# Reshaping a minibinder against an ArsR-family regulator

The target was a bacterial transcriptional regulator of the ArsR family, and the binder was a helical protein of 66 residues.

Target sequence: MSTAARALPHPDLVDVDLPQVLFALSDPTRLHLVRELDAQGPLSVAQCQAAGGDVPKSTFSHHLRTLREAGLIWSIPDGRRRTIELRRDDVDHRFPGLLAAVLATGRGGATAPDLPDLTPAPSRSASTVRATS

Starting design: DEDEEEEDEIYEIFEFLVENADSLSYDEFLTEAYEINPSYFSSYQIEVFGAIYAAYVRYNLRRRKS

A model of the two together, with the target as the first chain:
Amino acid sequence: MSTAARALPHPDLVDVDLPQVLFALSDPTRLHLVRELDAQGPLSVAQCQAAGGDVPKSTFSHHLRTLREAGLIWSIPDGRRRTIELRRDDVDHRFPGLLAAVLATGRGGATAPDLPDLTPAPSRSASTVRATS
Amino acid sequence: DEDEEEEDEIYEIFEFLVENADSLSYDEFLTEAYEINPSYFSSYQIEVFGAIYAAYVRYNLRRRKS
Repeated sequence: MSTAARALPHPDLVDVDLPQVLFALSDPTRLHLVRELDAQGPLSVAQCQAAGGDVPKSTFSHHLRTLREAGLIWSIPDGRRRTIELRRDDVDHRFPGLLAAVLATGRGGATAPDLPDLTPAPSRSASTVRATS
Repeated sequence: DEDEEEEDEIYEIFEFLVENADSLSYDEFLTEAYEINPSYFSSYQIEVFGAIYAAYVRYNLRRRKS
């Protein structure tokens, strides 16, 4: 922990409770990041930040910490860069089938191009101008 | 923004889900989550809660067969 740049702490999955994993996945940005890591493999922090584009920087850092502490990602220093990757084998070993079930939700793991509209949002997005196109 | 106190409350709802999965309906799960923080329920967050609930229910069913 001294003066050198440090690897961040990552839990052993046996020390992670299932509610913590479910909580970590229960955010739109975090779930999207997990889906991207599954689809594309390891990403740089910059690529992950781009994927979470609307999120303030401090919130994004907290999202990565939440995923790391839940044992879902590795955050690995590589010189000046940091690589994020899904701890797929570890999670599959600890919670068999959970990650596959999570990734299958929505459109079968396809990334939503933007935000889905399946919600009981306060404003139903049905507009009076739907015939304009 | 979420803070650590709200995150602790939401973590508790997932503890509740894990302990009661066979009897907790989706509506009951969403009601518990909504009571913690109504503004947390954006359109994307509702979809995500639904996805996580559905995933856990399937995971739990497979796991019980032993």

The starting design sat on the target mainly through two helices. From helix 1, E7, I10, Y11, F14, E15 and V18 lay along the target's D17 to S26 stretch, with E7 also reaching H62. From helix 4, V48, I52, A55, Y56 and Y59 ran from the target's P28 across L22 to L98. Every structure and binding effect here was computed, not measured.

## Candidate 1

The swap was V to L at position 18, where the valine rested against the target's L18 and P19. Introducing it was predicted to lower binding sharply. No reliable pose emerged, leaving no new contacts to interpret; leucine's shape may have fitted this spot poorly.

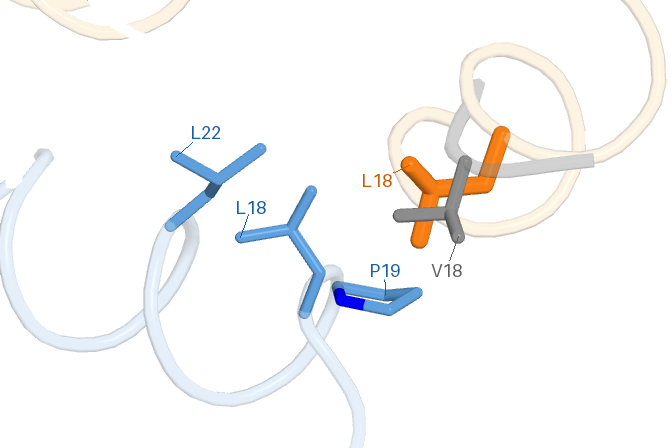
V to L at position 18 near target L18, P19 and L22, with the old side chain gray, the new one orange and target residues blue. In every panel, a dashed line is a polar contact in that particular model; a bond that most other predictions lack is treated as absent in the text.

## Candidate 2

This candidate paired D to Q at position 1, off the interface, with Y to V at position 56, which touched target L18 and L22. It was predicted to be on par with the best design so far and was not kept. V56 held only L22, and the binder shifted, losing contacts with target S26 and D27 while its R62 reached target P96. These changes may have offset each other.

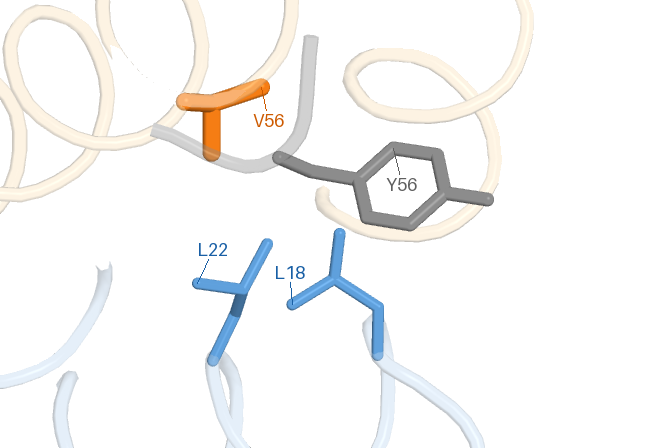
Y to V at position 56, beside target L18 and L22.

## Candidate 3

The swaps were E to D at position 2, E to I at position 7 and Y to F at position 59. E2 had no steady contact, E7 touched target F23 and hydrogen-bonded to H62, and Y59 met target L18, F95, P96 and L98. The prediction was a probable impairment. In a shifted pose, I7 lost both partners and F59 traded L18 for G97. The missing hydrogen bond was one plausible cause, though no swap was tested alone.

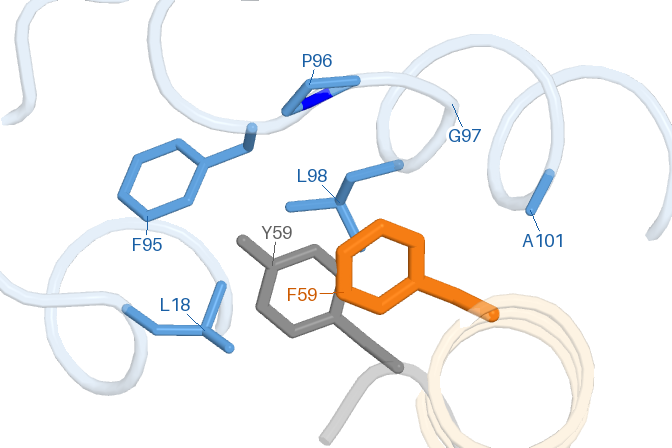
Y to F at position 59, with target L18 and F95 to L98.

## Candidate 4

The swap was V to T at position 48, which lay against target S26, D27, P28 and L31. It was a predicted gain for binding and was carried forward. T48 kept all four partners, while the pose moved and the binder's F49 left target S26. Threonine is shaped like valine but carries a hydroxyl, which may have suited this partly polar patch.

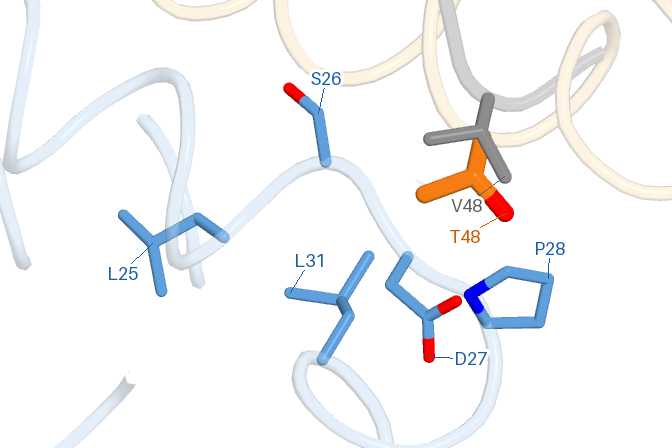
V to T at position 48 near target S26, D27, P28 and L31, with the old binder overlaid on the new pose.

## Candidate 5

Here I to F at position 46 accompanied A to M at position 51; the old residues touched target L118 and T105, respectively. Introducing both was predicted to leave binding intact, and neither was kept. F46 made no steady contact and M51 still met only T105, so the added bulk apparently found nothing more to grip.

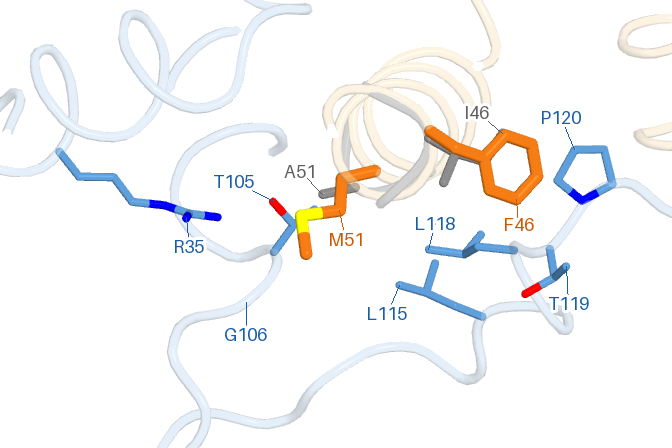
A to M at position 51 and I to F at position 46, with target residues including T105, L115 and L118.

## Candidate 6

The swap was L to F at position 17, where the leucine only grazed target L22. The model made this likely a poorer binder than the best design so far. F17 pressed against L22, but the binder's Y26 lost target P116. The ring may have disturbed the binder's own packing.

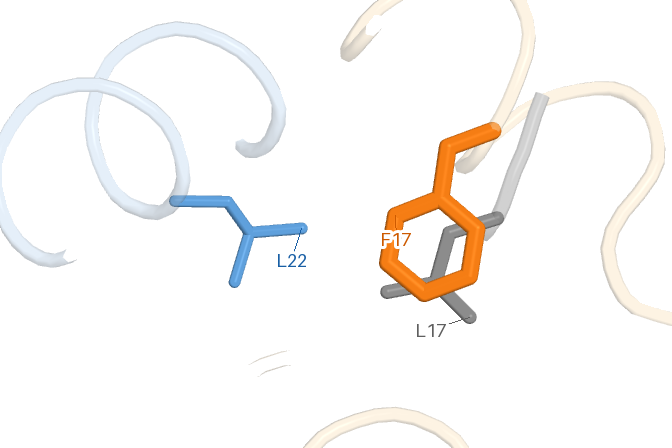
L to F at position 17, beside target L22.

## Candidate 7

The swap was A to P at position 54, a helix 4 residue touching target L115. The prediction was a severe impairment. P54 made no steady contact, and as the binder moved, T48 lost target P28 and L31, and I52 also lost L31. Proline cannot donate a backbone hydrogen bond and probably distorted the helix.

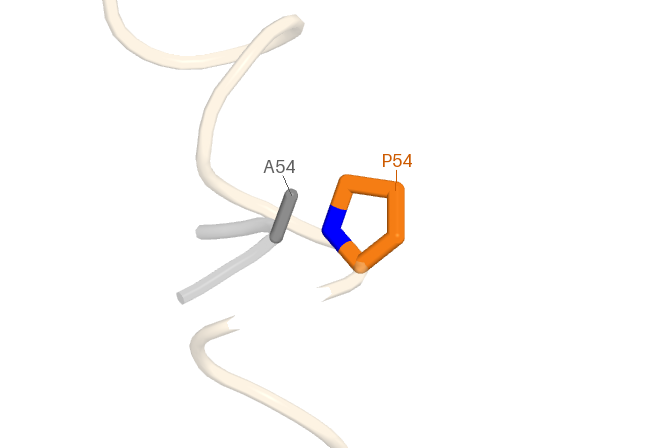
A to P at position 54, with the old binder overlaid on the new pose.

## Candidate 8

This candidate combined T to V at position 48, on the target's S26 to L31 patch, with Y to V at position 59, by target L18, F95, P96 and L98. The pair was a predicted loss for binding. The pose shifted, V48 kept only S26 and L31, V59 merely brushed P96 to L98, and contacts fell away elsewhere. Giving up threonine probably hurt, given candidate 4, and the shorter V59 may have added to the cost.

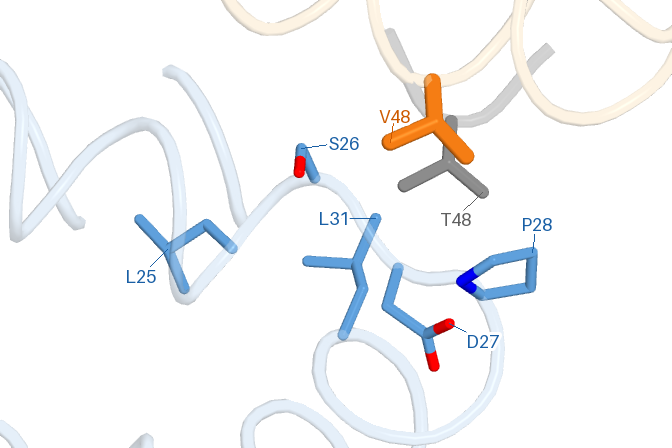
T to V at position 48, with target L25 to P28 and L31.

## Candidate 9

The swap was V to I at position 18, against target L18 and P19. Introducing it was expected to leave binding intact, so valine stayed. I18 kept both partners and added L22. Isoleucine and valine both branch next to the backbone, unlike leucine, suggesting that shape mattered more than size here.

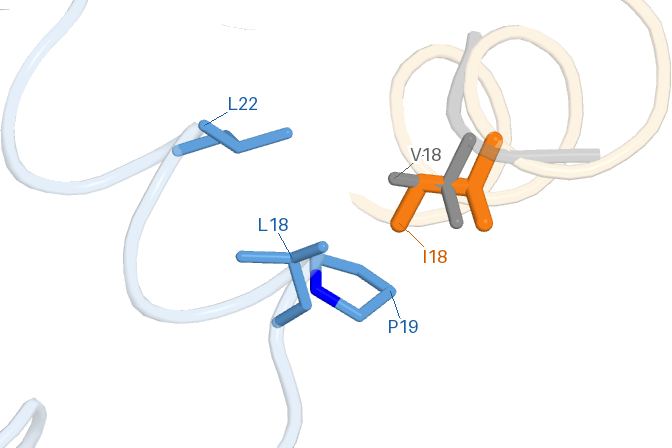
V to I at position 18, near target L18, P19 and L22.

## Candidate 10

The swaps were D to Y at position 3, which had no steady contact, and Y to I at position 11, which hydrogen-bonded to target D17 and touched P19 and Q20. This was predicted to bind better than the best design so far, and both swaps were carried forward. In the shifted pose, Y3 lay against target H62 and I11 against F23. The new packing may have outweighed the lost hydrogen bond, but the credit could not be divided.

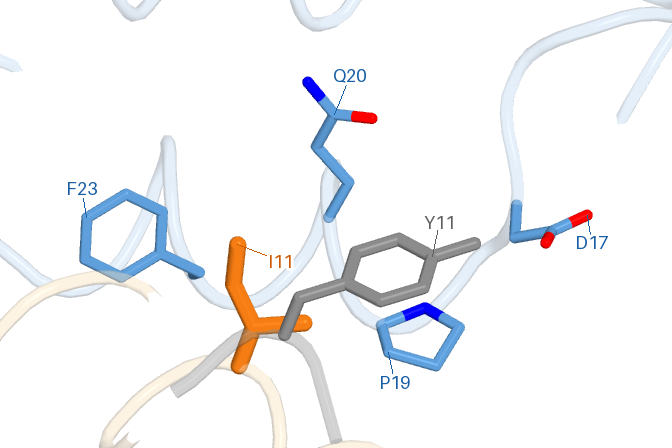
Y to I at position 11, with target D17, P19, Q20 and F23.

## Candidate 11

The swaps were I to L at position 11, E to Q at position 35 and Y to L at position 59. I11 touched target F23, E35 had no steady partner, and Y59 now covered target F95 to L98. The model indicated a probable impairment. L11 exchanged F23 for P19 and Q20, L59 kept only G97 and L98, and the binder's A51 left target T105. Losing either aromatic partner, F23 or F95, could have contributed.

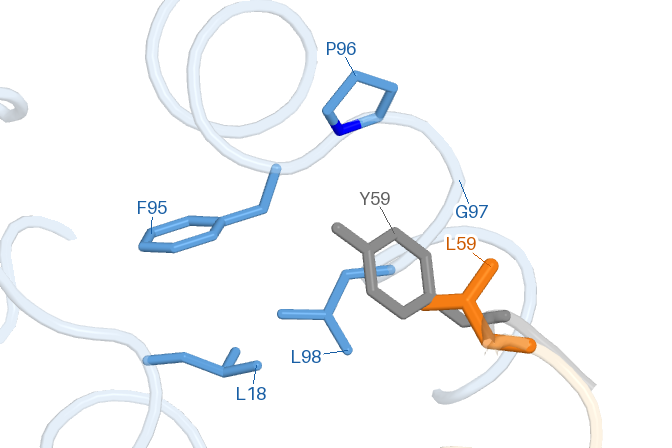
Y to L at position 59, with target L18 and F95 to L98.

## Candidate 12

This candidate brought S to Y at position 23, L to W at position 30 and Y to M at position 59. Only Y59 had steady contacts, with target F95 to L98. The set was a computed loss for binding. The pose shifted and W30 reached target L118, but M59 lost F95 and P96. A flexible chain may have covered that loop less well, although the other swaps could share the blame.

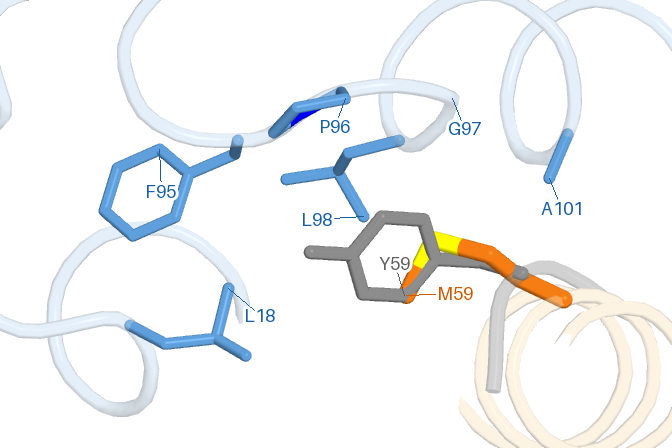
Y to M at position 59, near target L18, F95 to L98 and A101.

## Candidate 13

The swaps were E to K at position 9, F to M at position 41 and Q to E at position 45. Of the old residues, only Q45 met the target, lightly, at S26 to P28. Introducing the three was predicted to raise binding, and all were kept. The binder shifted, its E45 settled on target P28 as its Y44 left, and K9 and M41 made no steady contact. These contacts did not explain the gain.

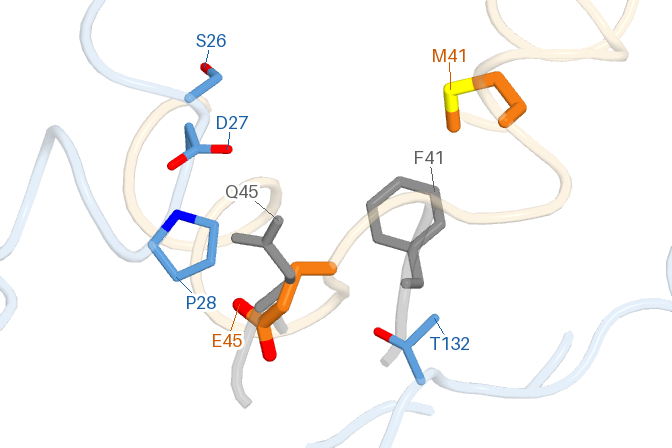
Q to E at position 45 and F to M at position 41, with target S26, D27, P28 and T132.

## Candidate 14

The swap was Y to F at position 56, against target L18 and L22. The model put it level with the best design so far, so tyrosine stayed. F56 kept both leucines, and a shift brought the binder's Y26 onto target L115 and P116. The hydroxyl seemed dispensable against these nonpolar partners.

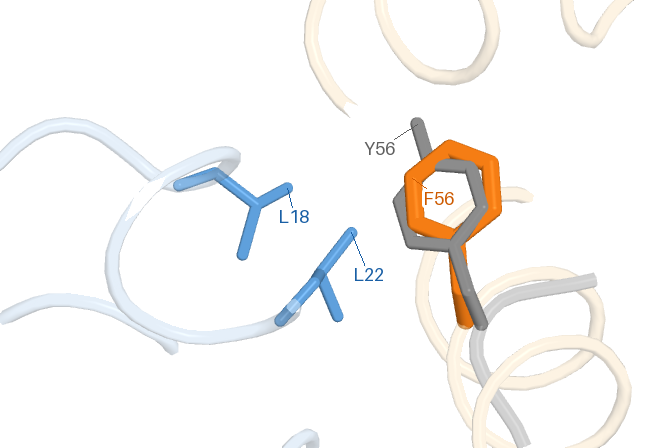
Y to F at position 56, beside target L18 and L22.

## Candidate 15

The swap was L to Q at position 17, which lightly touched target L22. The prediction was a large impairment. Q17 made no steady contact, but so small a change hardly explained the result. Since phenylalanine also fared poorly, leucine probably supported the binder's core through both its size and its hydrophobicity.

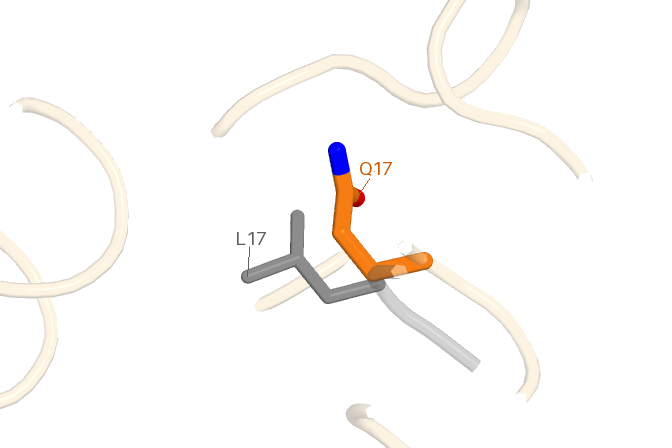
L to Q at position 17, with the old binder overlaid on the new pose.

## Candidate 16

Here I to R at position 46, which grazed target P120, came with N to D at position 60, which had no steady partner. The pair was a predicted gain for binding and was kept. The pose shifted, R46 only skimmed target L118, and D60 stayed off the interface, so direct contacts left the gain unexplained.

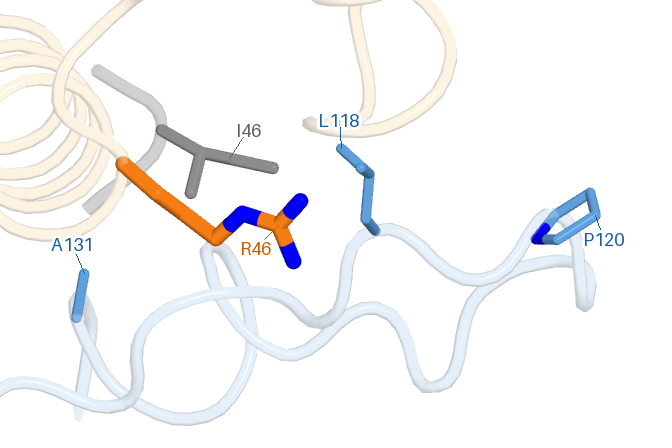
I to R at position 46, with target L118, P120 and A131.

## What this target wants

Candidate 16 was the overall best, predicted to bind far better than the start, with a confidently modelled interface. It carried the swaps from candidates 4, 10, 13 and 16.

Final design: DEYEEEEDKIIEIFEFLVENADSLSYDEFLTEAYEINPSYMSSYERETFGAIYAAYVRYDLRRRKS

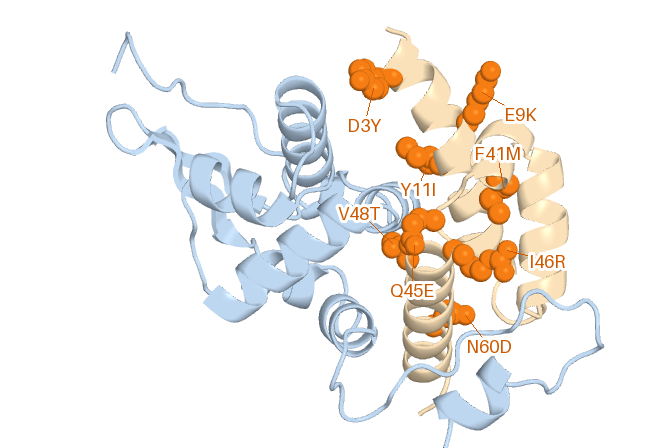
The final complex, with the target pale blue, the binder pale orange and side chains that differ from the start as orange spheres.

The predictions favored a hydrophobic center with more polar edges. The binder's I10, I11, F14, V18, I52, A55 and Y56 covered the target's L18, P19, L22, F23 and V102. Position 18 suited valine or isoleucine, and position 56 accepted either tyrosine or phenylalanine.

At the edges, threonine at position 48 beside target S26 and D27 was the only gain traced to a single swap. The binder's Y3 and E7 met target H62, and its E4 formed a salt bridge with target R65. Tyrosine looked safest at position 59, against target P96 to L98: every replacement fared worse, though always alongside other swaps.

The predictions argued against leucine at position 18, proline at position 54 within helix 4, and a bulkier or polar substitute for the binder's L17.